Scientist: The target is PtsN, a PTS IIA-like nitrogen regulatory protein: MKISELLAPERIRIAAEAGGKKRALEILSELLADTSQDLSRNQVFTSMLGRERLGSTAIGSGIAIPHGRIEGLEESIGAFIRLQDAVDFDAADGAPVDMLFALIVPSQCAEEHLNALAALAHMFSHADFCDMLRKAEGPEDICKLLRGFETEAQQSPA
The starting nanobody is: QVQLVESGGGLVQAGGSLRLSCAASGSIFPIDEFGWYRQAPGKQRDFLAVIDLDGRAAYADSVKGRFTISRDNAKNTAYLQMNSLKVEDTAVYYCAAVSLYYGGGRYWGQGTQVTVSS

Backbone model:
């Protein structure tokens, strides 16, 4: 699974402002719906919020991976935001979240969802890589970092 | 930290049914995704089914209509109900799980043998 294929610069926002979890999910839903396919903002938001209500998607260290399945979606896509001010996301480590990668997949997607989610969790477990994402100056730099991470990971599978 | 234990495998006649279980331990948080795979001798591991935390499932074409994945979130356990079994279903069956916590990633069970006799 190539994480870099999930993002495009128009689905990345590095200076987003959100007052809380719900607003962060709304921003991500806007990015996913407005730049890709015939998606409804409400459809995307409802799916990700529904997943969030079953337990926080915050993975620790200020990072969350909101996700959901979407009827009518043809290919998996992602959105990334970095928040100006971190927000409470009910994380197990108590840390507020300032970086979010949302992932939506087709409702009929079988193995791809499991693979993509696992790859994202693995990538964000690398603290030095997360530091680079926090220091990136724009959406194109985020995309470049993701491509670089995948190239190195493919050449050195542990 | 997450550990997966499959159970419920065994010998069954063609046309029969079997129910596999996969219990996840070592996490107080729900497993985000469960999947089932199988591997016959000399073959690649094949994807069968996946279920997300809200219970939405997807299947490989080869098992649609015959296999049903389900989960019990309170027990952090997934199930695979296998009906109308064929000799070609003979394989070691593996549970997979994705956890977002504790470094994240994918976990595998050790597998349970299913043997379908004609």
């Amino acid at each position: 699974m190539k994480i870099s294929e999930l993002l495009a610069p128009e689905r990345i926002r590095i200076a987003a402002e959100a007052g809380g979890k719900k607003r962060a999910l709304e921003i991500l839903s806007e990015l996913l719906a407005d730049t890709s396919q015939d998606l409804s903002r409400n459809q995307v938001f409802t799916s990700m919020l529904g997943r969030e209500r079953l337990g926080s998607t915050a993975i620790g260290s200020g990072i969350a991976i909101p996700h959901g399945r979407i009827e009518g979606l043809e290919e998996s896509i992602g959105a990334f935001i970095r928040l100006q001010d971190a927000v409470d996301f009910d994380a197990a480590d108590g840390a507020p979240v300032d970086m979010l990668f949302a992932l939506i997949v087709p409702s009929q997607c079988a193995e791809e969802h499991l693979n993509a989610l696992a790859a994202l969790a693995h990538m964000f477990s690398h603290a030095d890589f997360c530091d680079m994402l926090r220091k990136a100056e724009g959406p194109e730099d985020i995309c470049k970092l993701l491509r670089g991470f995948e190239t190195e990971a493919q050449q050195s599978p542990a | 930290q997450v550990q997966l234990v499959e159970s419920g495998g065994g010998l069954v006649q063609a046309g029969g049914s079997l129910r596999l279980s996969c219990a996840a331990s070592g996490s107080i948080f729900p497993i985000d995704e469960f999947g089932w795979y199988r591997q016959a001798p000399g073959k690649q591991r094949d994807f069968l089914a996946v279920i997300d935390l809200d219970g939405r499932a997807a299947y490989a074409d080869s098992v649609k209509g015959r296999f049903t994945i389900s989960r019990d979130n309170a027990k952090n356990t997934a199930y695979l109900q296998m009906n109308s079994l064929k000799v070609e279903d003979t394989a070691v069956y593996y549970c997979a799980a994705v956890s977002l916590y504790y470094g994240g990633g994918r976990y595998w069970g050790q597998g349970t043998q299913v043997t379908v006799s004609s």
How does it sit?

Colleague: All structures and binding changes here are computed predictions, not measurements. Numbering runs sequentially along each chain. Binder D32 in CDR1 and D52 in CDR2 form salt bridges with target R51 and R69, respectively. In CDR3, V98 and R106 lie against the target helix around L114, while L100 reaches target T57 and I59. Framework Y37 and F47 meet target E111.

Scientist: Could L53W/R106V weaken the interaction?

Colleague: Yes, it likely does. Tryptophan adds contact with target R51, but valine loses arginine's hydrogen bond to target N115 and only grazes the helix, which may outweigh that gain.

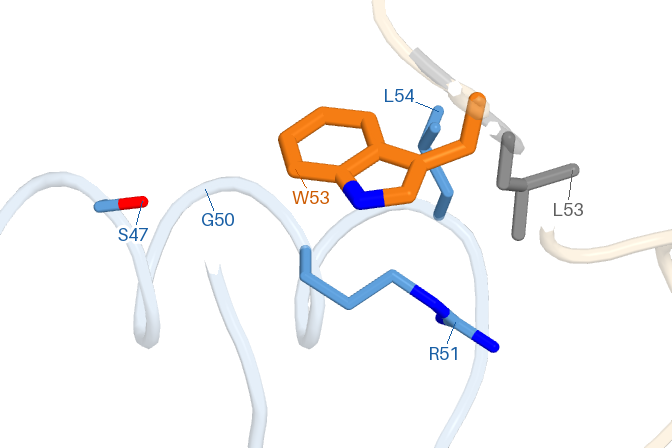
L53W near target R51 and L54, with the old side chain gray, the new orange and target residues blue. Here and below, any dashes link polar atoms that lie close in one sampled model; the text counts only contacts that most of the models share.

Scientist: Say we introduce D54S/G104P. Gain, loss, or no real change?

Colleague: A predicted gain, making this the baseline. Serine eases off target L54, while proline settles against target I59 and A121. That nonpolar contact may help, though neither mutation is tested alone.

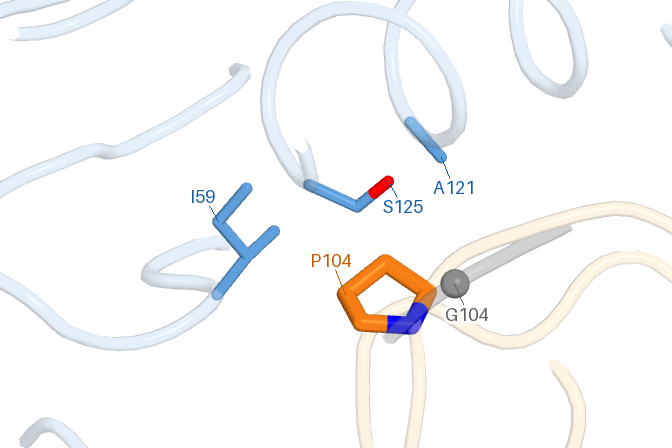
G104P near target I59 and A121.

Scientist: Is the effect of L53P/S54N/L100W on affinity positive, negative, or null?

Colleague: Strongly negative in the prediction. No reliable pose emerges, so contacts cannot explain it. Proline might distort CDR2, or tryptophan might crowd target T57 and I59.

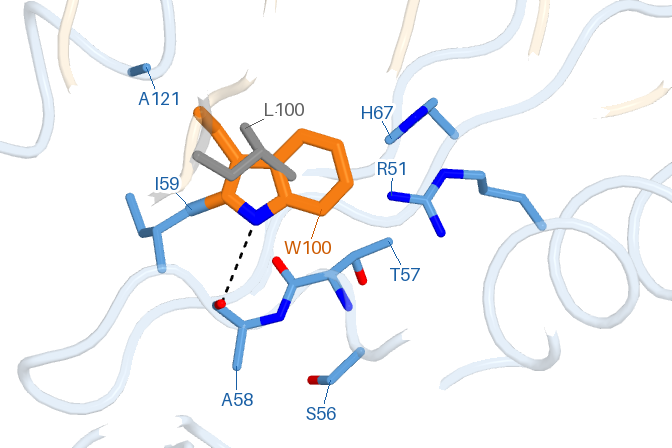
L100W near target T57, I59 and H67.

Scientist: Hypothetically, would A58T/Y102P make binding worse or better?

Colleague: Much better, as modelled, and both carry forward. Threonine keeps alanine's contact with target A110, and binder position 102 has no lasting contact either way. Neighboring Y101 trades a hydrogen bond to the target S56 backbone for contact with target D93. That hardly explains the gain; perhaps proline steadies CDR3.

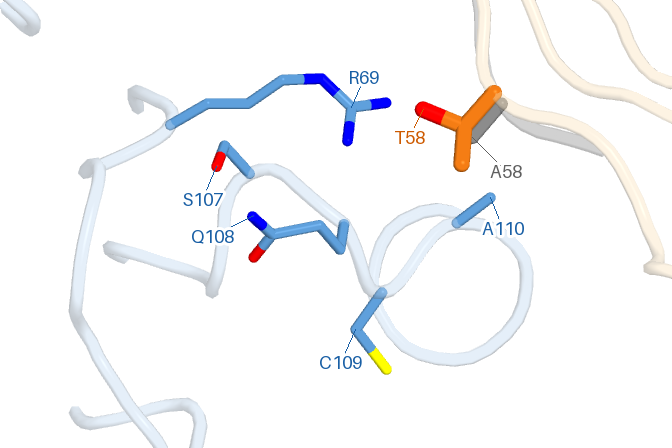
A58T near target C109 and A110.

Scientist: Could F34Y/D52E/R106E weaken binding?

Colleague: Yes, that is the prediction. Binder position 34 still skims target L114, and E52 keeps the bridge to target R69. Binder E106, however, loses the hydrogen bond and packing with target N115, a plausible cost.

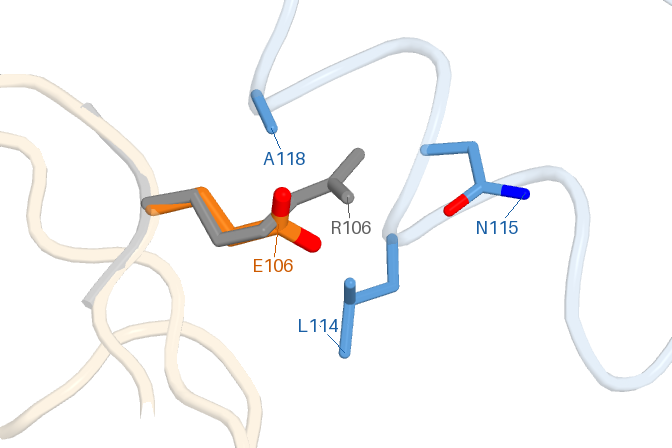
R106E near target N115 and A118.

Scientist: Suppose we make E33D/Y101A. Any gain or loss?

Colleague: No real change is predicted, so the baseline stays. The shorter aspartate loses a salt bridge to target R69 but still hydrogen-bonds to target H113. Alanine gives up target A92 and D93. New contacts elsewhere, including binder F29 against target I59, may compensate.

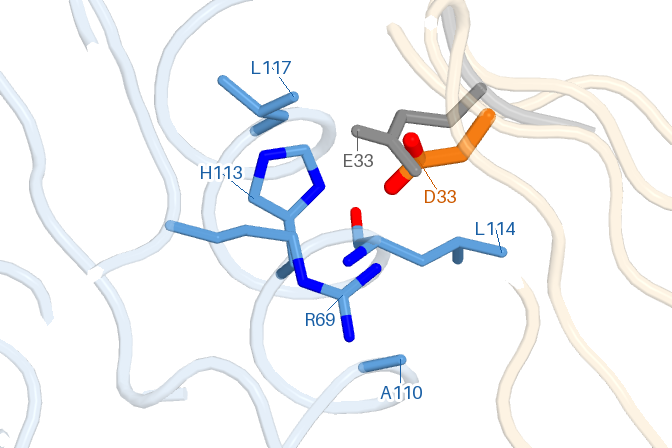
E33D near target R69, H113 and L114.

Scientist: Is F34Y/R106T positive, negative, or null for affinity?

Colleague: The computed effect is strongly negative. Tyrosine, like phenylalanine, scarcely reaches target L114. Threonine loses target N115 and only brushes A118, suggesting that arginine's reach matters along this helix.

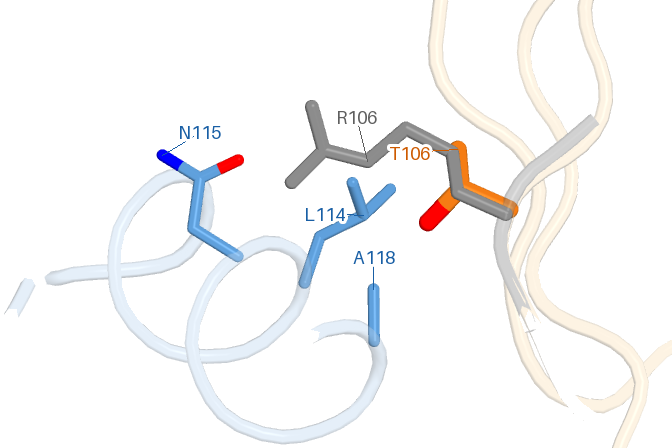
R106T near target L114, N115 and A118.

Scientist: Would D32Y/L100I make a worse binder or a better one?

Colleague: Far worse by prediction, with no dependable pose. Tyrosine cannot reproduce aspartate's salt bridge to target R51, and isoleucine branches closer to the backbone than leucine. Either might disrupt the fit.

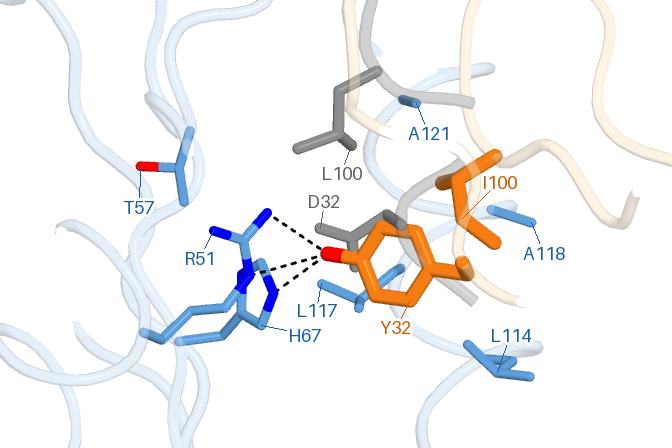
D32Y/L100I near target R51, T57, H67 and L117.

Scientist: Might D52E/L100Y weaken the interaction?

Colleague: Yes, it is expected to. Glutamate retains the bridge to target R69, and tyrosine adds target I65 and a hydrogen bond to H67. But binder positions 32 and 100 both lose target L117, so the larger residues may displace useful packing.

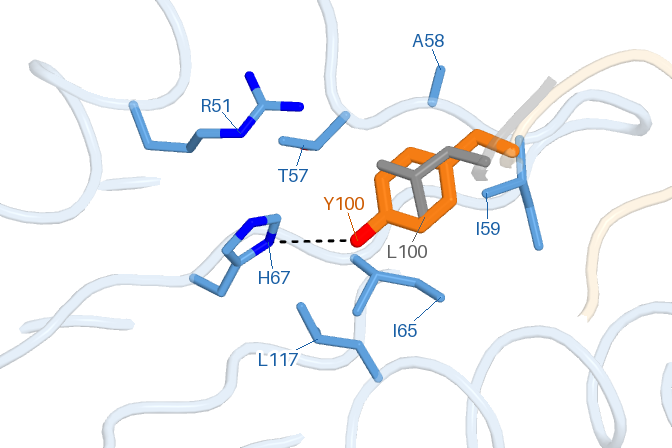
L100Y near target I59, I65 and H67.

Scientist: Say we build in F34Y/T58V. Gain, loss, or neither?

Colleague: Neither, as modelled, and the baseline stands. Valine, similar in shape to threonine, adds target Q108 and C109, while tyrosine stays marginal. This suggests that the binder's R106 mutations, more than F34Y, hurt the earlier candidates combining them.

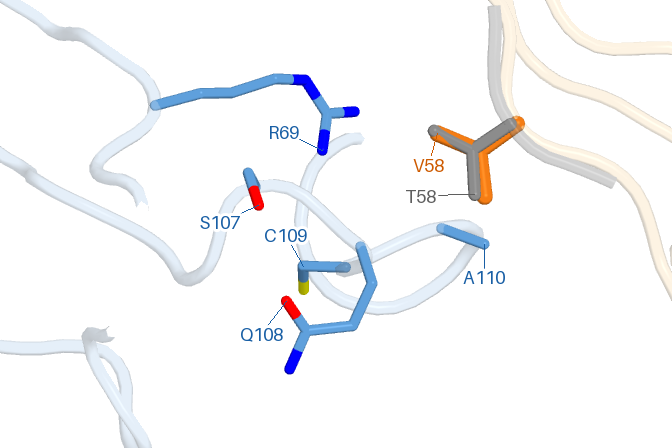
T58V near target Q108, C109 and A110.

Scientist: Is the effect of L53Y/Y101L positive, negative, or null?

Colleague: Sharply negative for predicted affinity. Tyrosine gains target R51 and a hydrogen bond to the target L54 backbone, but leucine loses target A92 and D93. The Y101A candidate loses those without penalty, so binder Y53, or reduced packing elsewhere on target I59, L114 and L117, may contribute.

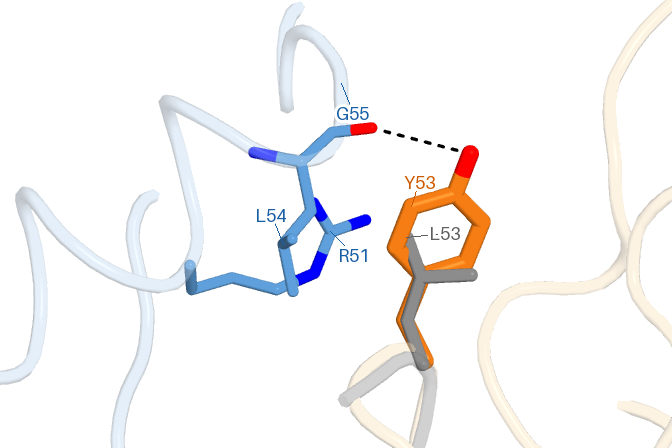
L53Y near target R51 and L54.

Scientist: Would L53W/R56N/R106V bind worse or better?

Colleague: Much worse, the prediction says. Tryptophan spreads across more of the target, but asparagine loses the salt bridge to target E71, and valine the hydrogen bond to target N115. Packing on target L114 and L117 also thins. Extra bulk apparently cannot compensate.

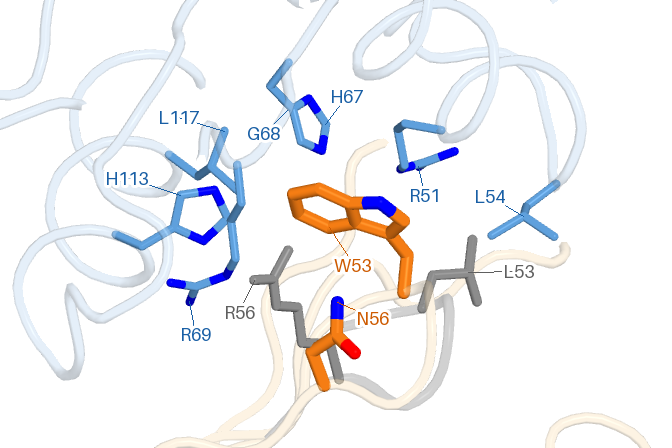
L53W/R56N near target R51, L54, H67 and R69.

Scientist: Could D32E/E33L/Y101F weaken binding?

Colleague: Unlikely; it is predicted to strengthen it, and becomes the baseline. Binder E32 keeps its bonds to target R51 and H67 and now rests against that histidine. Leucine gives up polar bonds but lies on target H113, L114 and L117, a largely nonpolar patch that plausibly suits it. Phenylalanine keeps target A92 and D93 and adds I59. The credit cannot be divided.

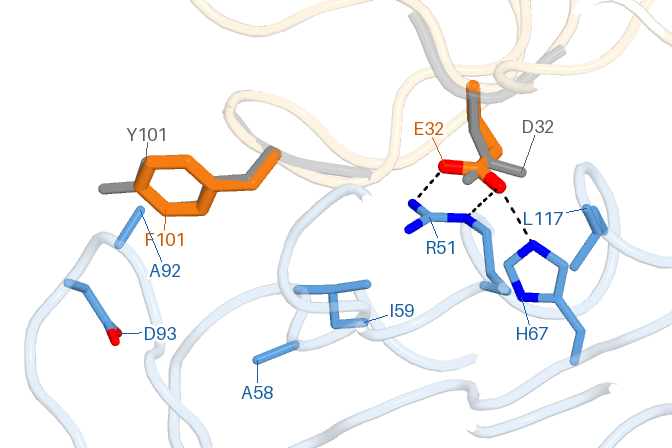
Y101F/D32E near target R51, I59, H67 and D93.

Scientist: Suppose we introduce E32W/G105W/R106P. Gain, loss, or little change?

Colleague: A large predicted loss, without a trustworthy pose. The candidate removes the side chains that bond to target R51 and N115, and replacing glycine with tryptophan beside a new proline could strain CDR3.

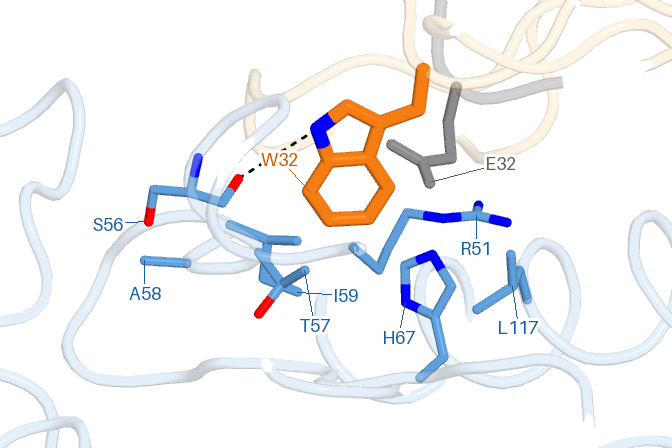
E32W near target R51 and H67.

Scientist: Is S99W/P104W/G105W positive, negative, or null?

Colleague: Strongly negative, as computed. Binder W99 finds no stable partner, and W104 loses proline's fit against target I59 and A121. Binder W105 gains target A118 and H122, but so many large rings may disturb the loop.

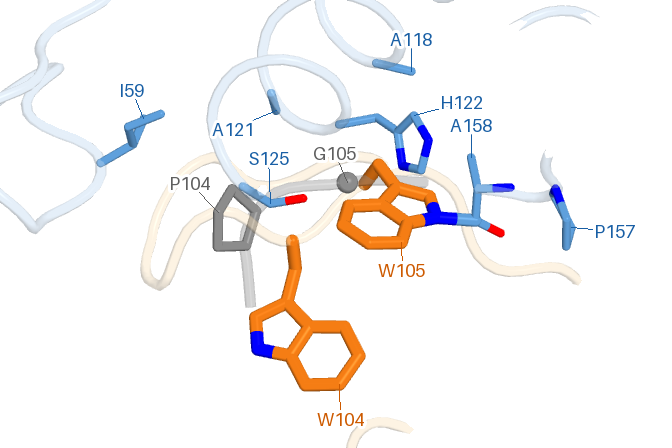
P104W/G105W near target I59, A118, A121 and H122.

Scientist: Hypothetically, would G35W/R56T/L100D worsen or improve binding?

Colleague: It is expected to worsen it greatly, and the pose is uncertain. Possible causes are crowding near target L114, losing the bridge to target E71, and placing a charge beside nonpolar target I59.

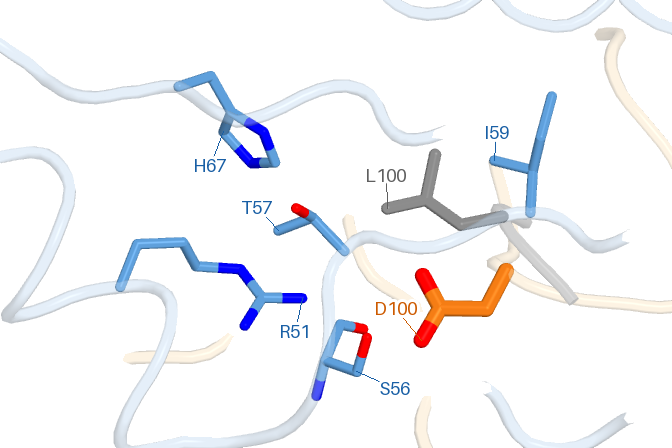
L100D, laid onto the earlier design's pose, near target T57 and I59.

Scientist: Which design is best overall?

Colleague: The one carrying D32E/E33L/D54S/A58T/Y101F/Y102P/G104P, predicted to bind far better than the start: QVQLVESGGGLVQAGGSLRLSCAASGSIFPIELFGWYRQAPGKQRDFLAVIDLSGRATYADSVKGRFTISRDNAKNTAYLQMNSLKVEDTAVYYCAAVSLFPGPGRYWGQGTQVTVSS

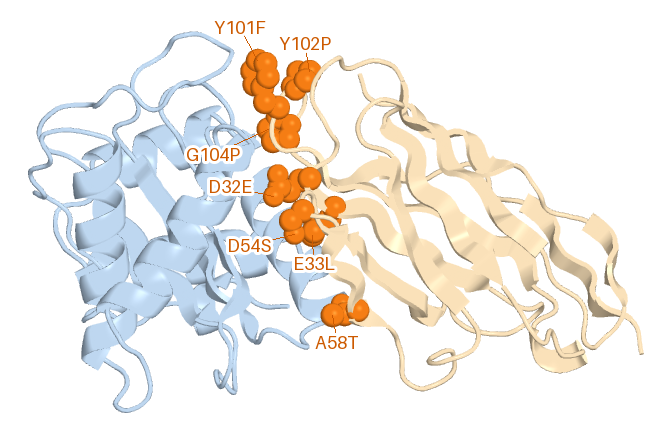
The final complex, with the target pale blue, the binder pale orange and side chains that differ from the start as orange spheres.

Scientist: What does this target want from a binder?

Colleague: The predictions favor nonpolar packing supported by charged anchors. Acids at binder positions 32 and 52 pair with target R51 and R69, while binder R56 and R106 reach target E71 and N115. Binder L33, V50 and V98 cover the target helix around L114, with framework Y37 and F47 near its start. Binder L100, F101 and P104 gather around target I59. Binder T58 and P102 are favored as a pair, for unclear reasons.

The predictions discourage large aromatics at binder positions 32 and 53, replacing L100 or R106, and loading CDR3 with tryptophans. Those lessons come from combined mutations, so each is an inference, but added contacts repeatedly fail to pay when existing ones are lost.